# Mutating a minibinder against a midge globin

The target was globin CTT-IX, a hemoglobin from the midge Chironomus thummi thummi. Its site consisted of largely hydrophobic helical surfaces and neighboring loops, with a few charged side chains among them.

Target sequence: DPVSSDQANAIRASWAGVKHNEVDILAAVFSDHPDIQARFPQFAGKDLASIKDTGAFATHAGRIVGFISEIVALVGNESNAPAMATLINELSTSHHNRGITKGQFNEFRSSLVSYLSSHASWNDATADAWTHGLDNIFGMIFAHL

Starting minibinder, 63 residues: MTKEERRKALEKAIEKAEKEIEEEREAQKKAGGNPNIMSMEELFLYFELMKLYMKLMRLDAED

A model of the two together, with the target as the first chain:
């Protein structure tokens, strides 16, 4: 089911308030879920304080926030999501990539929502909007992986 | 930036992302990982690549 206009507005407004905190967002994800940190070879097993101020960490934070910003742009206008999913499937096939566990993404999105709940304007309606929007977009993307 | 300059910037970013994906796969092999399983880092690089191709398609569609 598509998100409503009110839900899309809530998602974009809450994201706009926090998206500039790229490094802090990734640091919060790793702090909440060390098993996610372990899946990044450059950061696995390292003390978060020692990597947080590095250029590599900033680069990864910017990619992750940029990805979420693309997801946020798609909510309420999911016409582009099948094309993105098709491209990722074709690239995965041509490069012999295989799937990932949905559990890893559920952990990541849970930590992202937790960060938003602590750092953005937040209420039950906004939380519901994010859950609904992410379910829609990731459902379409992962159906083609 | 002109349309052509924007196109070249996107193409360069695409080439960079493709190179980083290959480097991540090689790093996983050297660390003893299964090359048939995509890491979180590799997947987000593919999402970056997807974003760049979508921008390129939108650019080429401009009249």
């Amino acid at each position: 089911d598509p998100v409503s206009s009110d839900q899309a507005n809530a998602i974009r407004a809450s994201w706009a308030g926090v998206k500039h905190n790229e490094v802090d967002i990734l640091a919060a994800v790793f702090s909440d879920h060390p098993d996610i940190q372990a899946r990044f070879p450059q950061f696995a097993g390292k003390d978060l304080a020692s990597i947080k101020d590095t250029g590599a960490f900033a680069t990864h934070a910017g990619r992750i926030v940029g990805f979420i910003s693309e997801i946020v742009a798609l909510v309420g206008n999911e016409s582009n999501a099948p094309a993105m999913a098709t491209l990722i499937n074709e690239l995965s096939t041509s490069h012999h990539n295989r799937g990932i566990t949905k559990g890893q993404f559920n952990e990541f999105r849970s930590s992202l929502v937790s960060y938003l709940s602590s750092h953005a304007s937040w209420n039950d309606a906004t939380a519901d909007a994010w859950t609904h929007g992410l379910d829609n977009i990731f459902g379409m993307i992962f159906a083609h992986l | 930036m002109t349309k052509e300059e924007r196109r070249k910037a996107l193409e360069k970013a695409i080439e960079k992302a493709e190179k980083e994906i290959e480097e991540e796969r090689e790093a996983q092999k050297k660390a003893g990982g299964n090359p048939n399983i995509m890491s979180m880092e590799e997947l987000f690089l593919y999402f970056e690549l997807m974003k760049l191709y979508m921008k390129l398609m939108r650019l080429d569609a401009e009249d």

Every structure and outcome here was computed, not measured. Each design was made from the running best, initially the starting sequence, and compared with it.

## Leucine 49 to arginine, methionine 54 to leucine, arginine 58 to valine

These positions lay in the binder's second helix, with unknown contacts because the starting design could not be placed reliably on the target. With the three mutations, the target was predicted to find the binder a looser partner. Placement stayed uncertain, leaving no structural explanation.

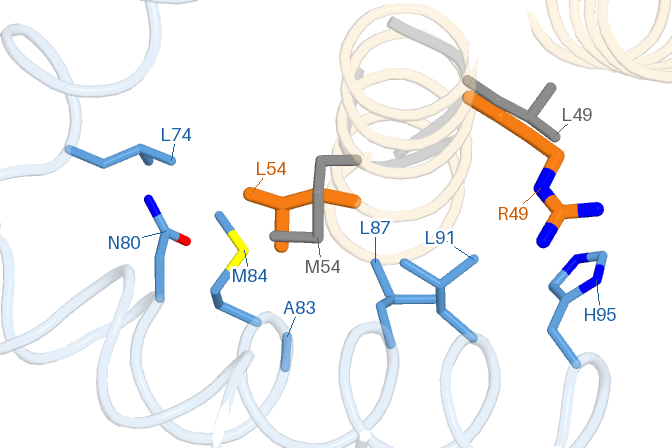
Leucine 49 to arginine and methionine 54 to leucine near target Met84, Leu91 and His95, with old side chains gray, new ones orange and target residues blue. Here and below, any dashes link polar atoms that lie close in one sampled model; some don't hold up in repeat predictions, and the text doesn't count them.

## Glutamate 20 to valine, arginine 25 to proline

Both residues sat in the first helix, again without known partners. The model indicated impaired binding. No dependable complex emerged, though proline may have disrupted the helix.

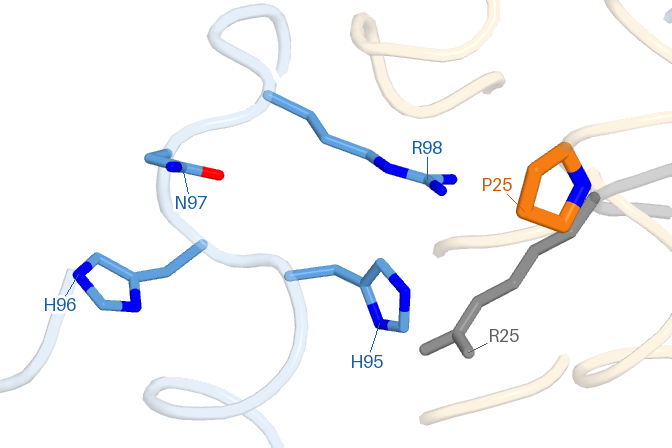
Arginine 25 to proline near target His95 through Arg98.

## Glutamate 41 to alanine

The binder's Glu41 lay early in the second helix, its contacts unknown. Alanine was expected to make binding about the same. Placement remained unresolved, and the starting design stayed the running best.

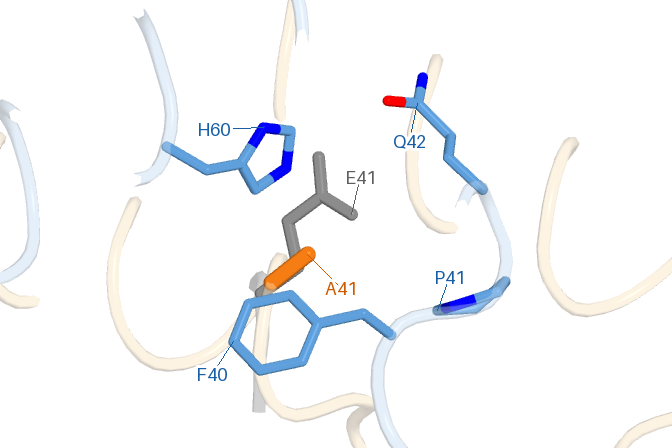
Glutamate 41 to alanine near target Phe40, Pro41, Gln42 and His60.

## Tyrosine 46 to phenylalanine

The binder's Tyr46, also in the second helix, had no assignable contacts. Without its hydroxyl, the binder was predicted to be a tighter partner, and this became the running best.

The complex could now be modelled confidently, with the new ring against the target's Leu91, Ser92, Asn97 and Leu145. This partly greasy patch probably offered little to compensate for burying a hydroxyl.

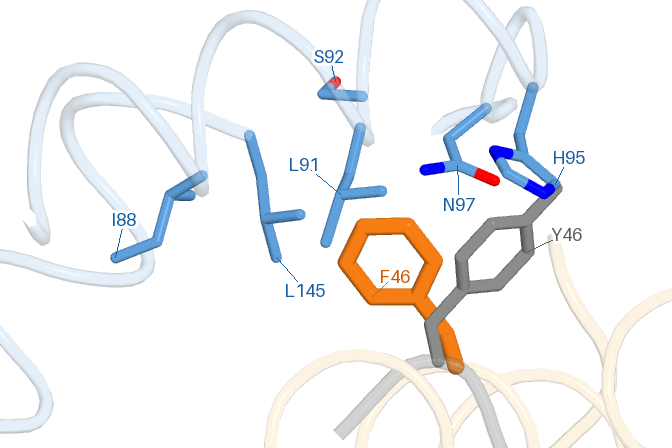
Tyrosine 46 to phenylalanine among target Leu91, Ser92, Asn97 and Leu145.

## Glutamate 41 to alanine, revisited

The binder's Glu41 now touched the target's Phe40, Pro41 and His60, with hydrogen bonds to Gln42 and His60. For alanine, the model indicated improved binding, and the mutation was kept.

Alanine retained only the Phe40 contact, while the binder's Gln28 gained hydrogen bonds to target Arg39. A small, uncharged residue may have let this loop settle closer. Apparently the benefit depended on having the binder's Phe46 in place.

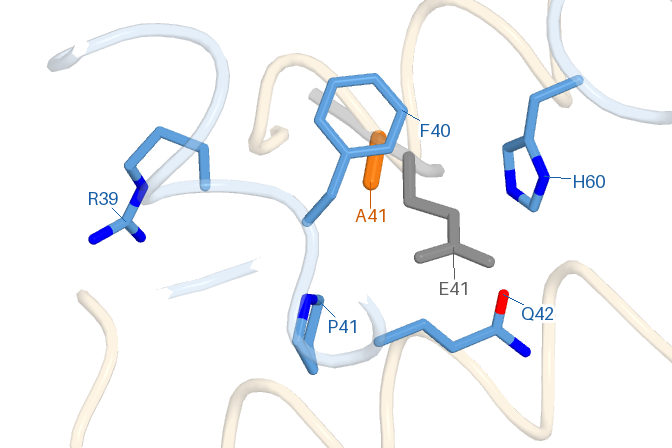
Glutamate 41 to alanine beside target Arg39, Phe40, Gln42 and His60.

## Arginine 25 to glutamate

The binder's Arg25 hydrogen-bonded to the backbone of target His95, close to the likewise positive Arg98. Reversing its charge was expected to make binding weaker.

Glutamate formed a salt bridge with Arg98, but the backbone bond disappeared, and the binder's Leu49 lost touch with His95. Those losses perhaps outweighed the charge pairing.

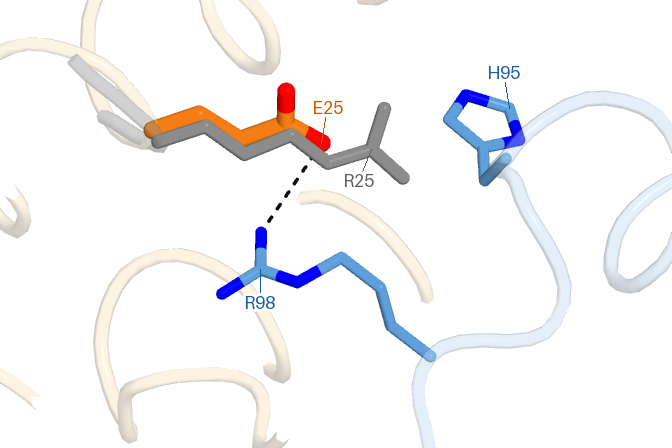
Arginine 25 to glutamate beside target His95 and Arg98.

## Glutamine 28 to isoleucine, phenylalanine 44 to leucine

The binder's Gln28, in the first helix, hydrogen-bonded to target Arg39 and touched Pro41. Its Phe44, in the second, nestled among target Phe40, Ile64 and Phe108. The double mutant was predicted to be a far looser partner.

It could no longer be placed reliably. Losing the hydrogen bonds, the aromatic ring or both could have been responsible.

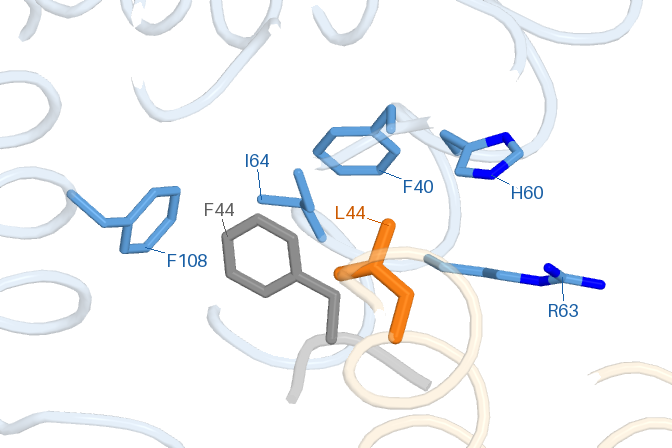
Phenylalanine 44 to leucine among target Phe40, Ile64 and Phe108.

## Glycine 33 to tyrosine

Gly33, in the binder's loop, only grazed target Arg39. The model indicated impaired binding for tyrosine.

The new side chain lay against target Arg39 and Pro41 and hydrogen-bonded to the Ala38 backbone, but the binder's Ile37 lost contacts with target Arg98 and Gly99. Replacing flexible glycine may have reshaped the loop.

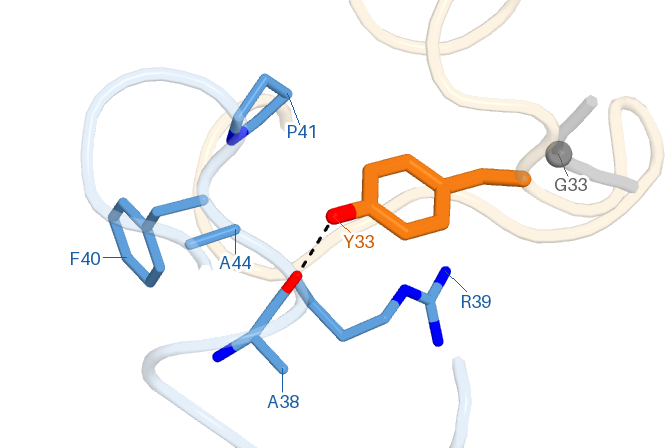
Glycine 33 to tyrosine near target Ala38, Arg39 and Pro41.

## Methionine 54 to phenylalanine

The binder's Met54 rested on target Met84. Phenylalanine was expected to leave binding essentially unchanged, so methionine stayed.

The ring also reached target Glu70, Leu74, Leu87 and Ile88. The contacts did not explain why that broader reach brought no gain.

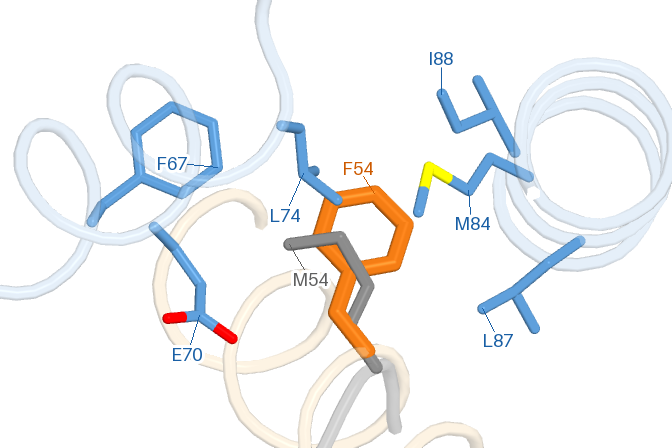
Methionine 54 to phenylalanine among target Glu70, Leu74, Met84, Leu87 and Ile88.

## Lysine 51 to arginine, methionine 54 to serine

In the second helix, the binder's Lys51 lay along target Phe67 and Glu70, while its Met54 touched Met84. With both mutated, the target was predicted to find it a looser partner.

Arginine met Gly66 and Glu70 but left Phe67, and serine only skimmed the surface. A small polar residue probably suited this greasy patch poorly, although neither mutation was tested alone.

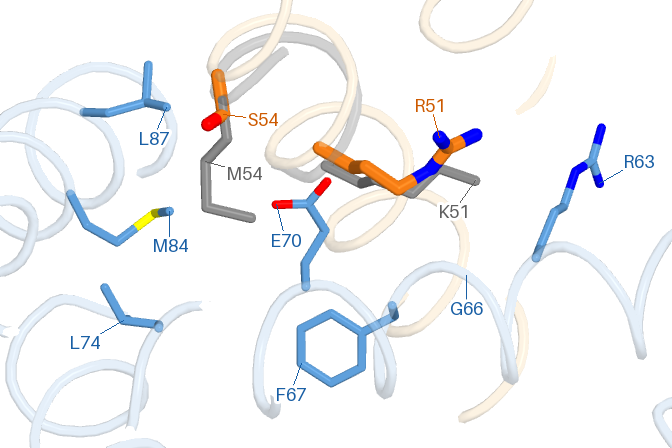
Lysine 51 to arginine and methionine 54 to serine near target Phe67, Glu70 and Met84.

## Methionine 38 to leucine

The binder's loop residue Met38 touched target Ile100 and shared a backbone hydrogen bond with Gly99. Modelled binding was impaired with leucine.

That bond survived, but the Ile100 contact went, as did backbone hydrogen bonds from the binder's Asn36 and Ile37. Branched leucine perhaps fitted between the loops less easily than flexible methionine.

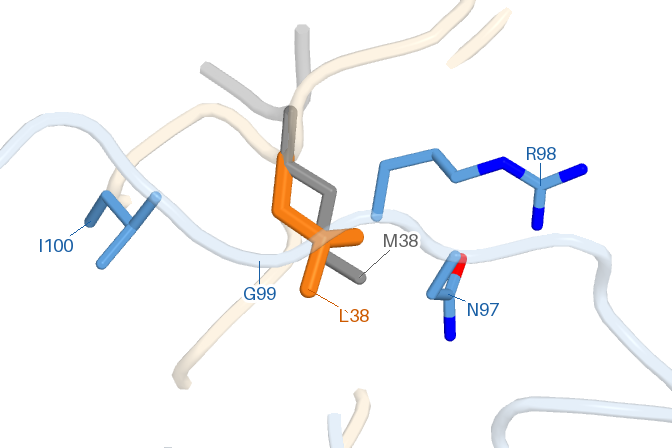
Methionine 38 to leucine beside target Asn97 through Ile100.

## Lysine 16 to isoleucine, isoleucine 37 to methionine, leucine 49 to phenylalanine

The binder's Lys16, in the first helix, sat near the similarly charged target Arg63. Its Ile37 gripped the target loop from Arg98 to Thr101, and its Leu49 touched Leu91 and His95. Together, the mutations were expected to make binding far weaker.

The complex became uncertain. Disturbed loop packing or crowding by the new ring was plausible, but the effects could not be separated.

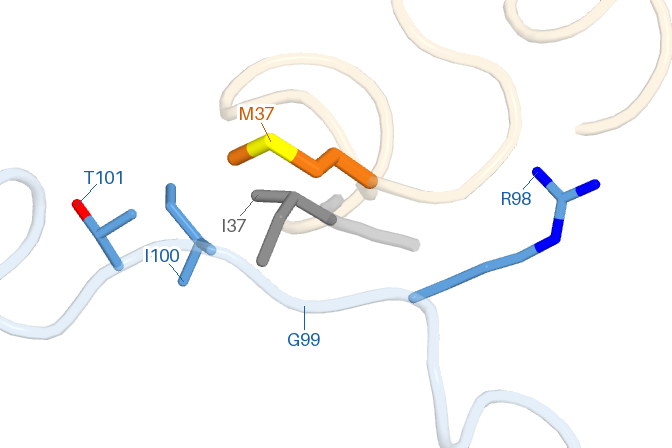
Isoleucine 37 to methionine beside target Arg98 through Thr101.

## Glutamate 42 to aspartate, leucine 45 to glutamine

In the second helix, the binder's Glu42 formed a salt bridge with target Arg98, and its Leu45 brushed Arg63. This design was predicted to be a tighter partner, and both mutations were carried forward.

Aspartate made no lasting contact, while glutamine leaned on Arg63. The binder's Asn36 gained a backbone hydrogen bond with Arg98, and its Met38 reached target Asn97 and Leu145. Releasing the salt bridge may have let the loops fit better.

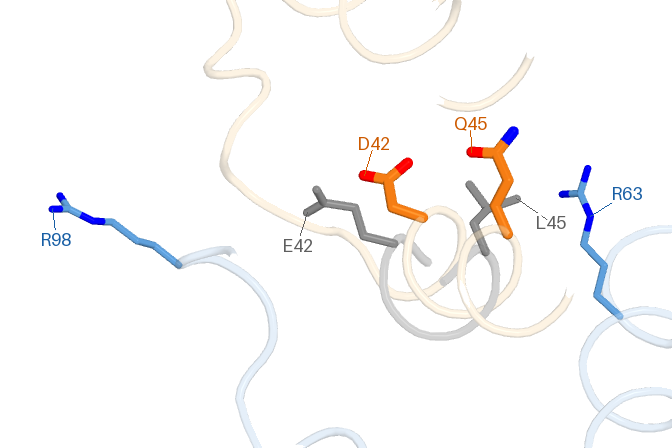
Glutamate 42 to aspartate and leucine 45 to glutamine with target Arg63 and Arg98.

## Aspartate 42 to glutamate

This mutation reverted the binder's Asp42, which had no consistent partner, while leaving Gln45 in place. The model indicated greatly impaired binding.

The salt bridge to target Arg98 returned, but the binder's Asn36 lost its backbone bond and its Met40 lost packing with target Arg39 and Phe40. This isolated a preference for aspartate, probably because the bridge came at the expense of the surrounding fit.

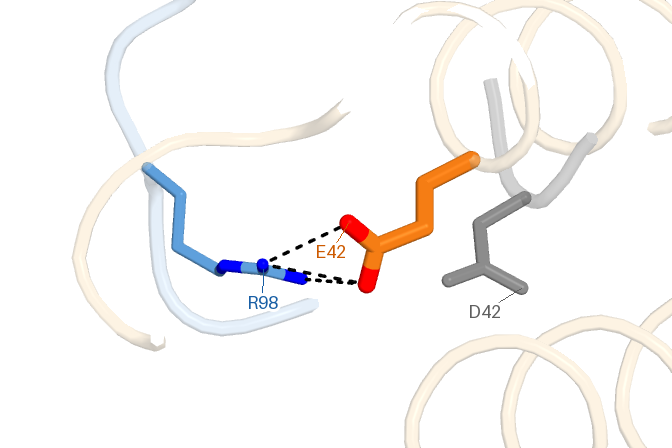
Aspartate 42 to glutamate beside target Arg98.

## Alanine 27 to leucine, glutamine 45 to alanine, alanine 61 to glutamine

The binder's Ala27, in the first helix, had no regular contact. Its Gln45 rested on target Arg63, and its Ala61, late in the second helix, grazed Asn80. The mutations were expected to make binding tighter, and all three were kept.

Leucine reached target Pro41 and Gln42, the new glutamine hydrogen-bonded to Asn80, and alanine only brushed Arg63. Extra contacts at both ends of the interface may have helped, though no single mutation could be credited.

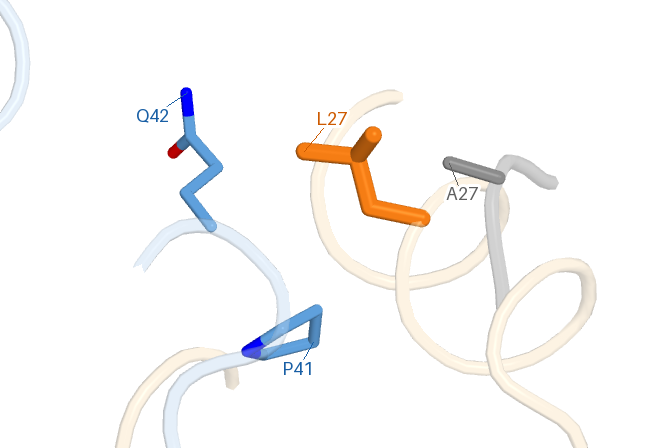
Alanine 27 to leucine near target Pro41 and Gln42, with the old binder overlaid on the new pose.

## Arginine 25 to glutamate, revisited

The binder's Arg25 now hydrogen-bonded to target Asn97 as well as the His95 backbone. With glutamate, the target was predicted to find the binder a far looser partner.

Glutamate scarcely reached His95 and Arg98, and the binder's Leu43, Phe46 and Phe47 each lost some packing. Both attempts suggested that arginine helped seat the binder.

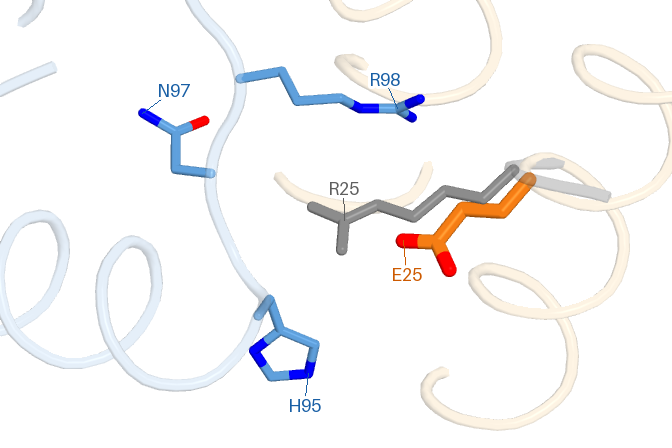
Arginine 25 to glutamate near target His95, Asn97 and Arg98.

## Phenylalanine 44 to isoleucine, phenylalanine 47 to tyrosine

The binder's Phe44 contacted target Phe40, Ile64 and Phe108. A helical turn away, its Phe47 sat among target Ile64, Phe67, Phe105 and Phe138. Modelled binding was severely impaired by the pair of mutations.

No trustworthy placement remained. Removing one ring may have left a gap, while adding a hydroxyl to the other may have buried an unpaired polar group.

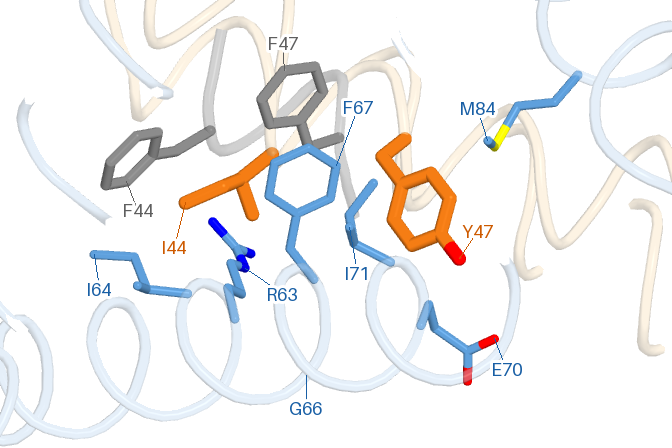
Phenylalanine 44 to isoleucine and phenylalanine 47 to tyrosine near target Arg63, Ile64 and Phe67.

## Glutamate 20 to aspartate, methionine 54 to phenylalanine

The binder's Glu20 formed a salt bridge with target Arg63, and its Met54 now touched target Phe67, Glu70, Ile71, Leu74 and Met84. These mutations were expected to make binding tighter, and both were kept.

Aspartate preserved the bridge. The ring exchanged Phe67 and Ile71 for Leu87 and Ile88, and the binder's Met57 also reached Leu87. Because phenylalanine alone had been neutral earlier, the gain could have come from aspartate, the changed background or the combination.

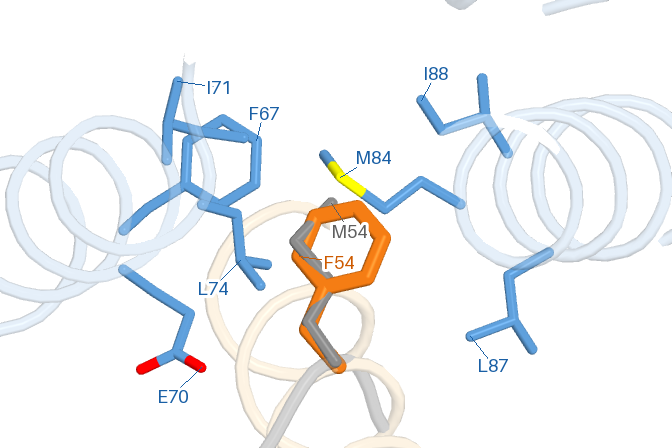
Methionine 54 to phenylalanine among target Leu74, Met84, Leu87 and Ile88.

## What this target wants from a binder

That design was the overall best, with a confidently modelled interface and far better predicted binding than the start. It carried Asp20, Leu27, Ala41, Asp42, Ala45, Phe46, Phe54 and Gln61.

Final sequence: MTKEERRKALEKAIEKAEKDIEEERELQKKAGGNPNIMSMADLFAFFELMKLYFKLMRLDQED

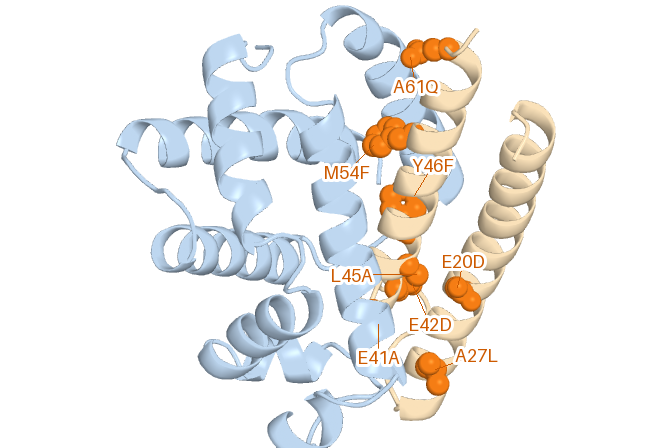
The final complex, with the target pale blue, the binder pale orange and side chains that differ from the start as orange spheres.

The predictions favored a hydrophobic face on the binder's second helix: phenylalanines at 44, 46 and 47, flanked by Leu43 and Met50, with a large nonpolar residue at 54 facing target Met84. Early in that helix, they preferred alanine at 41 and aspartate at 42 over glutamate. In the binder's loop, they favored keeping Gly33 and Met38.

Around this core, the binder's Asp20 and Glu24 paired with target Arg63, and its Lys55 and Arg58 with target Glu70, although these bridges were not tested individually. Arginine was favored over glutamate at binder position 25, despite having no steady contact in the final complex.

The predictions argued against tyrosine at binder position 46, against the combinations that replaced its Phe44, and against using glutamate at 25 or 42 to pair with target Arg98. A new contact was often a poor trade when neighboring ones were lost.